# Mutating a nanobody against a (2Fe-2S)-binding protein

The target is a (2Fe-2S)-binding protein from Sphingomonadaceae.

Target sequence: MGSADHIAEGQASVHAVGGWQVLLTRHEDAIVAVNDRCTHAAARLSTGRIRRGALMCPLHGARFDLADGHCIGGAYPALRRFPVRESDGVVEVAVPATPPGMDEMPVDH

Starting nanobody, numbered sequentially rather than by an antibody scheme: QVQLVETGGGLVQPGGSLRLSCTASGFTISSRSMTWYRQAPGKQRELVAVIASPIPIVNYTDSVRGRFTISRDNTKNMVYLQMNSLKPEDTAVYYCNVDGDNSWGQGTQVTVSS

Folding the sequences together gives this model.
Amino acid sequence: MGSADHIAEGQASVHAVGGWQVLLTRHEDAIVAVNDRCTHAAARLSTGRIRRGALMCPLHGARFDLADGHCIGGAYPALRRFPVRESDGVVEVAVPATPPGMDEMPVDH
Amino acid sequence: QVQLVETGGGLVQPGGSLRLSCTASGFTISSRSMTWYRQAPGKQRELVAVIASPIPIVNYTDSVRGRFTISRDNTKNMVYLQMNSLKPEDTAVYYCNVDGDNSWGQGTQVTVSS
């Protein structure tokens, strides 16, 4: 079943996996999974935009390279990435067994 | 009335396989995250596998990764757990659950014994 086919380039979606808020997108044909939390002010990255391979935080415009999660320009820590693999339309995302703490969750502004 | 009914448990030898089924009624699972938990005697209930919706995003506890497979059939309103290479440590009552709700069914007993 091709359900992972709905994960498209340039589109971010958020999914709850074991209490973690996981942002999924596709970059250069590979699925990318990151914690849906900007490392500047904990804004939800899933409400931001993806342009030219960068995920842009909606609050202050911090940009993160989807290839490795680093902050472009280096102002803030890199995004937390999760191991991910795709097989037969199923996406496995390896989140920690321990639920996220408050410093690992996004906040509303 | 929301109801989850687990079936498919039984007695199996180590190395064997079982397929558990979870039938949901009173709601549709198509937009819901579904989870299998297990509880061995004297232990706390532990998460085994989760499958999100509508994209089938899965995760497993480390002790079952590579041996168990969670899946869903939204048209039948069912969730499955395929359990391969079973070990005595997998002996437990298995429960399915929706979105971590506090409502639990009776579960289905899996016993792995030689």

All structures and binding effects described here are predicted by computation, not measured.

## Step 1: I55W + V58A + N59D

How do these mutations in the binder's CDR2 loop compare with the starting design, the first reference?

Prediction: The variant underperforms by a wide margin in silico, with no reliable pose. In the reference, binder I55 rests against target H6, I7 and H15, and N59 against target V93. Binder V58 contacts target V90 and E92 and forms backbone hydrogen bonds with target V91 and V93. Added bulk, lost packing or a charge beside valine could each be responsible.

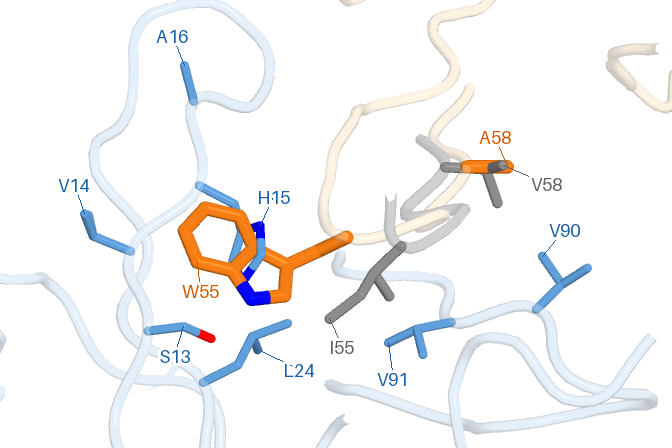
I55W and V58A overlaid on the reference pose near target H15, L24 and V90, with old side chains gray, new ones orange and target residues blue. The close-ups each come from a single predicted structure, whose polar contacts are dashed; only those that persist from model to model count as bonds in the text.

## Step 2: S33Q + I55E + V58I

What happens when a longer CDR1 side chain joins an acid and an isoleucine in CDR2?

Prediction: The modelled interface deteriorates sharply, and the binder cannot be placed confidently. Binder S33 only grazes target A16, whereas I55 and V58 make substantial contacts. Glutamate may suit the surface around target I7 poorly, but its effect is not isolated.

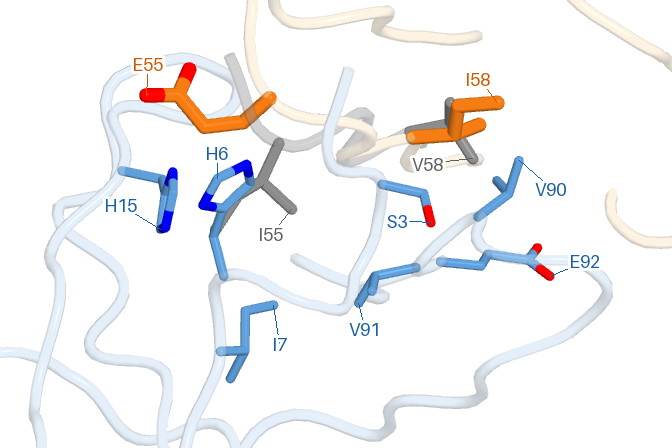
V58I and I55E with target H6, I7, H15 and V90–E92.

## Step 3: P56Y + V58L + N59F

How does CDR2 fare with two aromatic rings and a leucine?

Prediction: It greatly outperforms the reference in silico, and all three mutations are carried forward. Binder F59 extends asparagine's contact with target V93 to H15, V17 and V22, a largely hydrophobic patch that plausibly suits the ring. Binder Y56 retains proline's contact with target S3 and backbone bond to V91 but leaves V90, while L58 preserves valine's contacts.

The pose shifts. Binder framework residue Y60 gains backbone hydrogen bonds with target V93 and V95, extending the pairing along that strand, and binder L47 reaches target V17. Binder I55 leaves target H15, I57 leaves target V93, and R65 loses its salt bridge to target E92. No single mutation can take the credit.

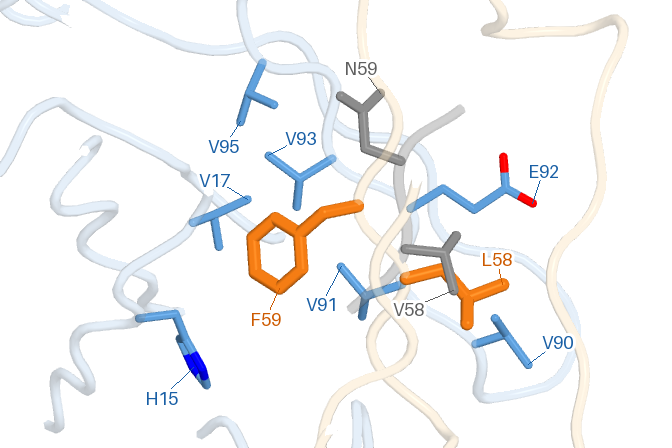
V58L and N59F with target H15, V17, V90–V93 and V95.

## Step 4: F59H

What does exchanging one ring for another do at this CDR2 position?

Prediction: The modelled interface deteriorates severely, leaving no dependable pose. Binder F59 lies against target H15, V17, V22 and V93. Histidine is smaller and more polar, so a ring alone appears insufficient among these valines.

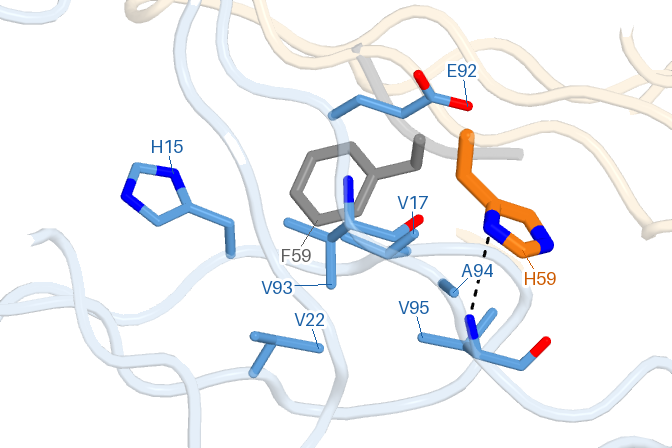
F59H with target H15, V17, V22 and V93.

## Step 5: T28S

What follows from removing a methyl group in CDR1?

Prediction: Performance in silico is essentially unchanged, and the reference stays. Neither threonine nor serine at binder position 28 touches the target consistently. Binder L47 loses its contact with target V17, without evident cost.

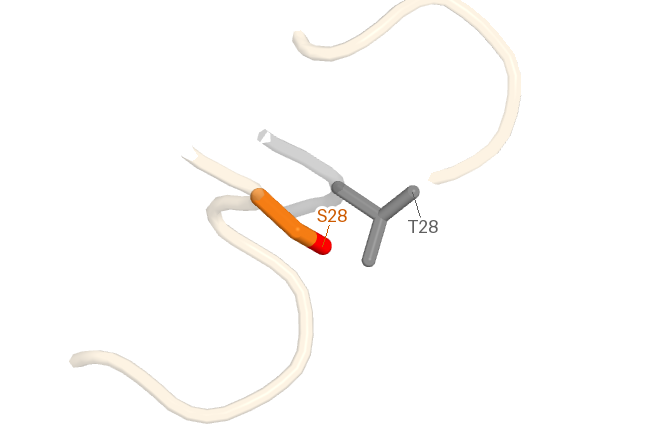
T28S, with no target residue close enough to be drawn.

## Step 6: Y56I + I57V

How does the binder respond to smaller aliphatic residues at these neighboring CDR2 positions?

Prediction: The variant underperforms in silico and adopts a different pose. Binder I56 now contacts target I7 and L24, previously the partners of I57. Binder V57 forms the backbone bonds to target V91 and V93 that L58 makes in the reference. The loop seems to have slipped by one residue into a less favorable pairing.

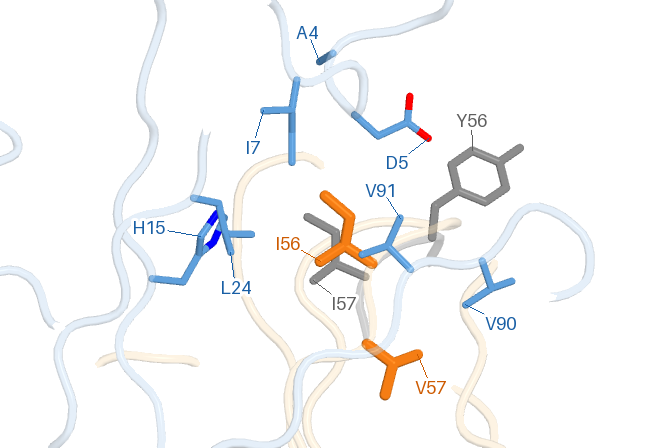
Y56I and I57V with target I7, H15, L24 and V91.

## Step 7: P54Y + L58I

What comes of replacing a CDR2 proline with tyrosine and a leucine with its isomer?

Prediction: The modelled interface deteriorates greatly, and no convincing pose emerges. Binder P54 only brushes target M1 and G2, but its rigidity may shape the loop. Isoleucine, branched closer to the backbone, might also fit differently against target V90 and E92. The two effects cannot be separated.

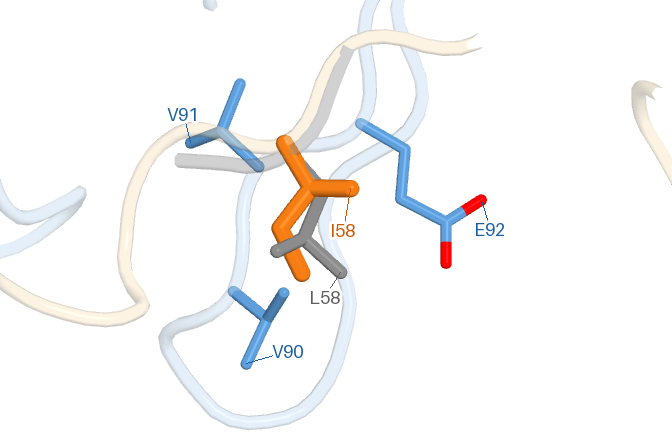
L58I overlaid on the reference pose beside target V90–E92.

## Step 8: Y56V

How does valine compare with tyrosine at this CDR2 position?

Prediction: It underperforms badly in silico, without a reliable pose. Binder Y56 lies against target S3 and bonds through its backbone to target V91. Valine has the same backbone groups, so the loss probably reflects its short, branched side chain.

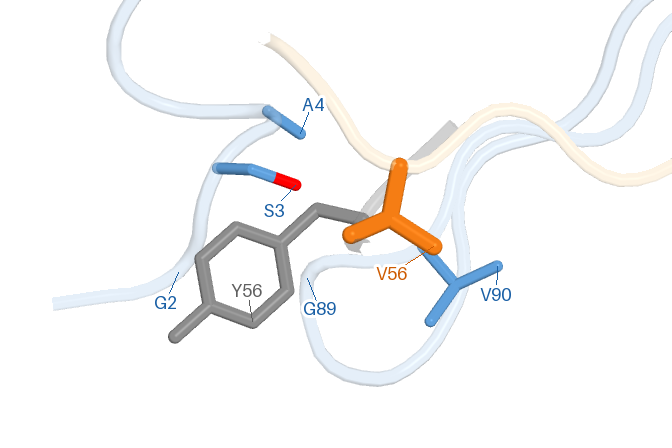
Y56V with target G2, S3, A4 and V90.

## Step 9: I55H + N102K

What is the effect of a histidine in CDR2 together with a lysine in CDR3?

Prediction: The modelled interface improves, and this variant becomes the reference. Binder I55 has had no lasting contact since step 3, and H55 merely grazes target G2, which binder Y56 now also contacts. Position 102 stays off the target with either residue. These small differences do not clearly explain the gain or assign it to either mutation.

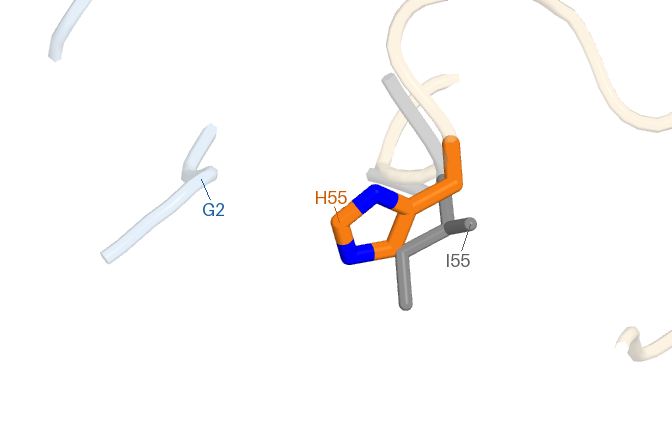
I55H beside target G2.

## Step 10: F59R

How does a long, positively charged side chain fare here in CDR2?

Prediction: The variant falls far below the reference in silico and has no confident placement. In the current reference, binder F59 covers target H15, V17, V22, V93 and V95. That patch offers no acidic partner, so burying arginine there is probably costly.

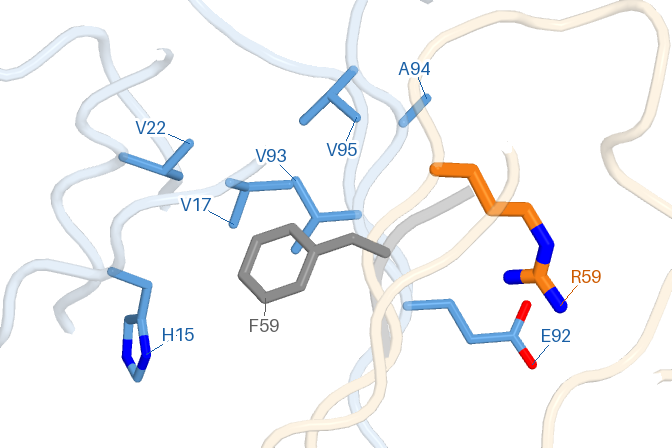
F59R overlaid on the reference pose near target H15, V17, V22 and V93.

## Step 11: L58I + F59N

What happens when isoleucine enters CDR2 and the original asparagine returns beside it?

Prediction: The modelled interface deteriorates markedly, with no trustworthy pose. In the starting design, binder N59 reaches only target V93, so it probably leaves much of phenylalanine's patch uncovered. Isoleucine beside target V90 and E92 may add to the loss.

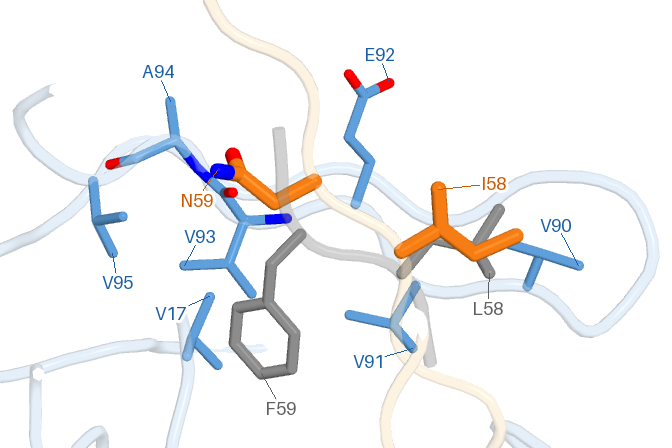
F59N and L58I with target V17 and V90–V95.

## Step 12: Y56T + I57R + F59Y

How does CDR2 respond to threonine, arginine and tyrosine together?

Prediction: It underperforms heavily in silico, and the pose is unresolved. Binder Y56 in the reference spans target G2, S3, A4, H6 and I7, more than threonine is likely to reach. Arginine puts a charge where binder I57 meets target I7 and L24, and Y59 brings a hydroxyl to the valine patch. Any of these could contribute.

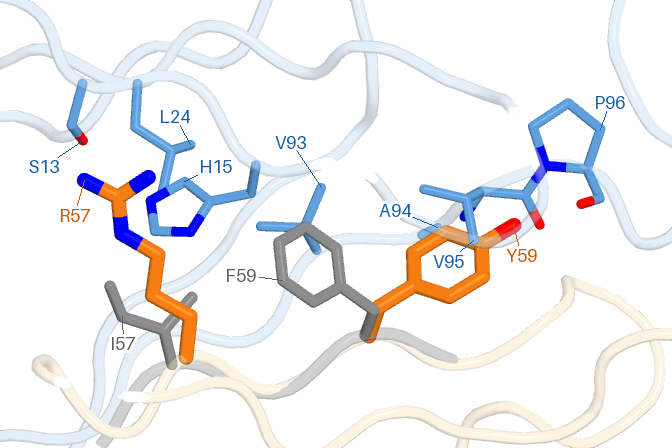
F59Y and I57R overlaid on the reference pose near target H15, L24 and V93.

## Step 13: A52L + Y56Q

What results from enlarging a CDR2 alanine while exchanging tyrosine for glutamine?

Prediction: A large deterioration of the modelled interface follows, with no dependable pose. Binder A52 just touches target H15, so leucine might crowd it. Glutamine lacks the flat ring that binder Y56 lays against the target's N-terminal segment. Neither explanation is tested separately.

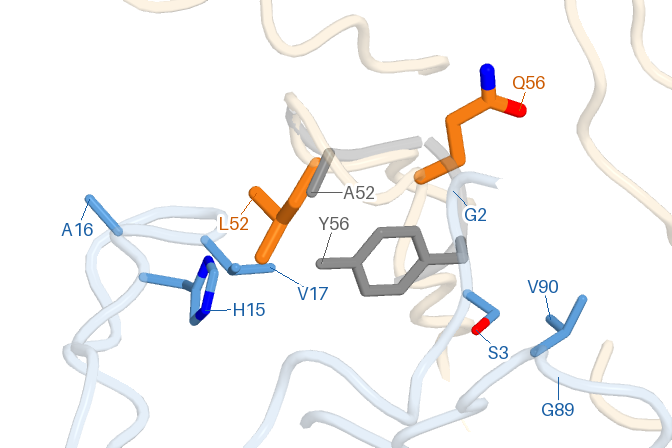
Y56Q and A52L overlaid on the reference pose near target G2, S3 and H15.

## Step 14: Y56H + L58I

How do a smaller ring and a leucine isomer fare together in CDR2?

Prediction: The pair underperforms in silico. Binder H56 keeps the backbone bond to target V91 but loses tyrosine's packing. Binder I58 retains its backbone bonds and target V90 but leaves E92. In the framework, E46 and L47 release target A97, while T61 reaches target P96 and D62 forms a backbone bond to target V95. Backbone pairing apparently cannot make up for the lost packing.

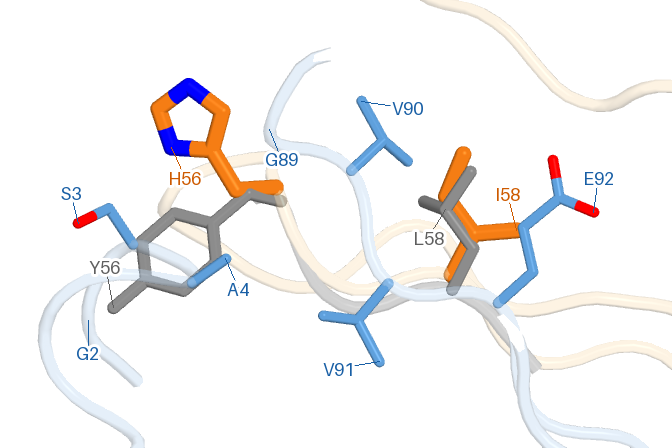
Y56H and L58I with target G2–A4 and V90–E92.

## Step 15: H55S + F59V

What does shrinking both of these CDR2 side chains do?

Prediction: The modelled interface deteriorates. Binder S55 gives up histidine's faint touch on target G2. Binder V59 keeps target V17, V93 and V95 but misses H15 and V22. Binder L47 also loses target A97, and I57 loses target I7. Reduced coverage at position 59 is a plausible cause, though this pair cannot establish it.

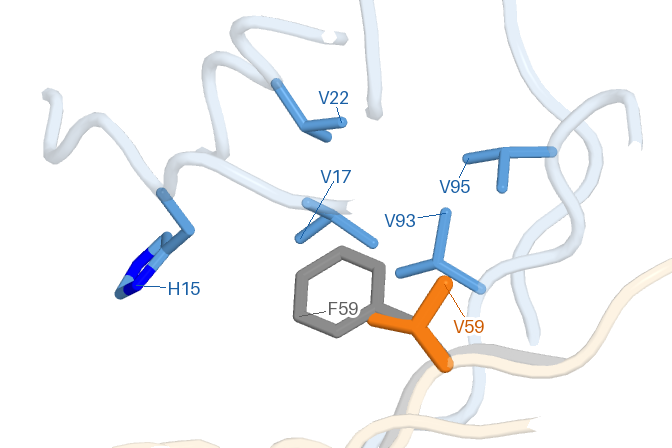
F59V with target H15, V17, V22, V93 and V95.

## Step 16: Y56K + I57V + F59L

How does CDR2 fare with lysine and two smaller hydrophobic residues?

Prediction: The variant underperforms drastically in silico and yields no reliable pose. Lysine replaces the ring against the target's N-terminus, valine has less reach toward target I7 and L24, and leucine may cover the valine patch less fully. Their individual effects remain unknown.

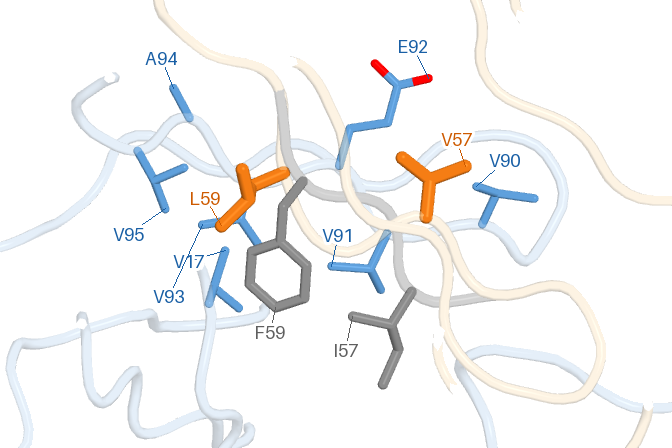
F59L and I57V overlaid on the reference pose near target V17 and V90–V95.

## Step 17: F59V

What does this CDR2 valine do on its own?

Prediction: Again the modelled interface deteriorates. Binder V59 holds target V17 and V95 but loses H15, V22 and V93. Binder L47 leaves target A97, and Y56 leaves target G2. New hydrogen bonds from binder H55 to target H6 and from binder D62 to target V95 do not compensate, nor does I57 reaching target H15. Valine keeps a pose where histidine and arginine do not, suggesting that both hydrophobicity and size matter.

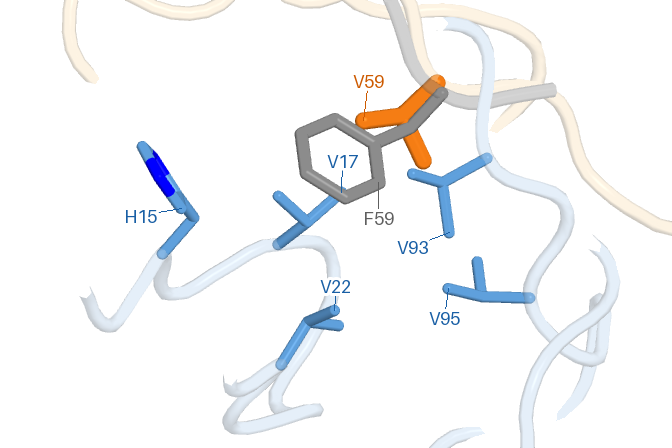
F59V with target H15, V17, V22, V93 and V95.

## Step 18: I57T + L58I + F59I

How does a run of three beta-branched residues perform in CDR2?

Prediction: It underperforms by a large margin in silico. Binder T57 trades target I7 and L24 for H15, I59 misses target H15 and V22, and I58 keeps leucine's contacts. The framework gains contacts with target V95 and P96 but loses others with G18 and A97. Thinner hydrophobic packing at positions 57 and 59 is a likely, unproven cause.

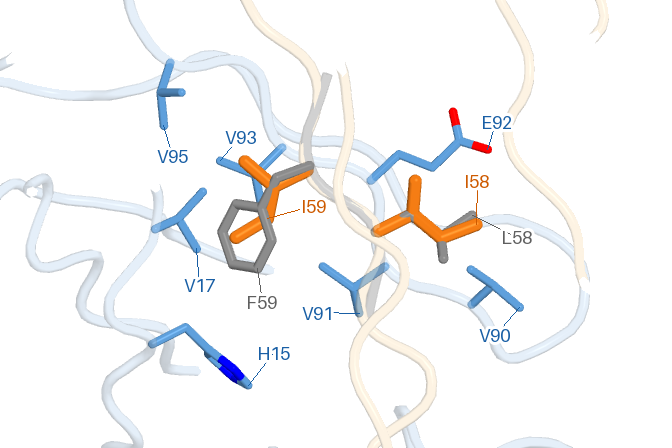
F59I and L58I with target H15, V17, V90–V93 and V95.

## Step 19: S53T

What follows from adding a methyl group at this CDR2 position?

Prediction: The variant outperforms the reference in silico and replaces it. Binder S53 has no stable contact, whereas T53 lightly touches target H15. Binder I57 also gains target H15, while L47 loses its packing against target A97. Threonine may help settle the loop, though these contacts explain the gain only partly.

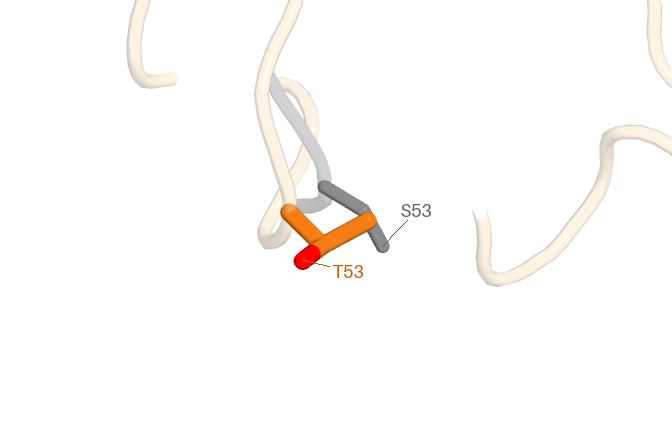
S53T, with no target residue close enough to be drawn.

## The resulting design

The best design carries S53T + I55H + P56Y + V58L + N59F + N102K. It far outperforms the starting nanobody in silico, and its interface is predicted with confidence.

Final sequence: QVQLVETGGGLVQPGGSLRLSCTASGFTISSRSMTWYRQAPGKQRELVAVIATPHYILFYTDSVRGRFTISRDNTKNMVYLQMNSLKPEDTAVYYCNVDGDKSWGQGTQVTVSS

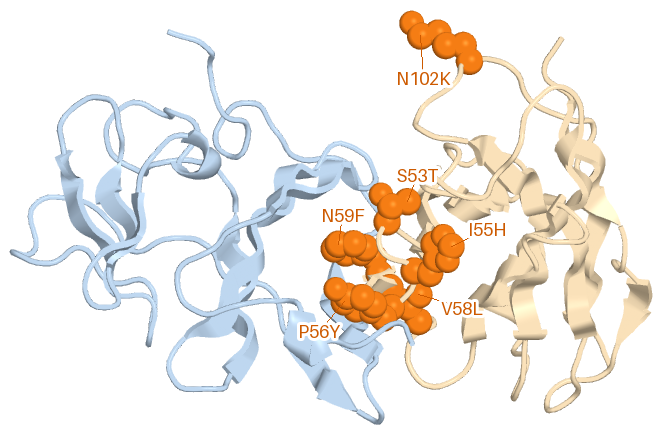
The whole final complex, with the target pale blue, the binder pale orange and side chains that differ from the start as orange spheres.

## What the predictions favor

The predictions favor a binder whose residues 56–60 run along the target's V91–V95 strand. Backbone hydrogen bonds join binder Y56 to target V91, L58 to target V91 and V93, and Y60 to target V93 and V95. Framework residues add contacts with target G18, A94 and A97.

Binder position 59 favors a large, nonpolar ring over target H15, V17, V22, V93 and V95. Valine does worse than phenylalanine, and histidine and arginine do far worse. Position 56 favors tyrosine, which in the final model covers target G2, S3, A4 and I7 and hydrogen-bonds to the S3 backbone.

Isoleucine at binder position 57 suits target I7, H15 and L24, and leucine at 58 suits target V90 and E92, although alternatives at both are tested only in combinations. Threonine is favored over serine at 53, while H55 and K102 are supported only as a pair.

The changes to avoid are polar or charged groups on the valine patch and smaller side chains at binder positions 56 and 59, even when the backbone pairing survives.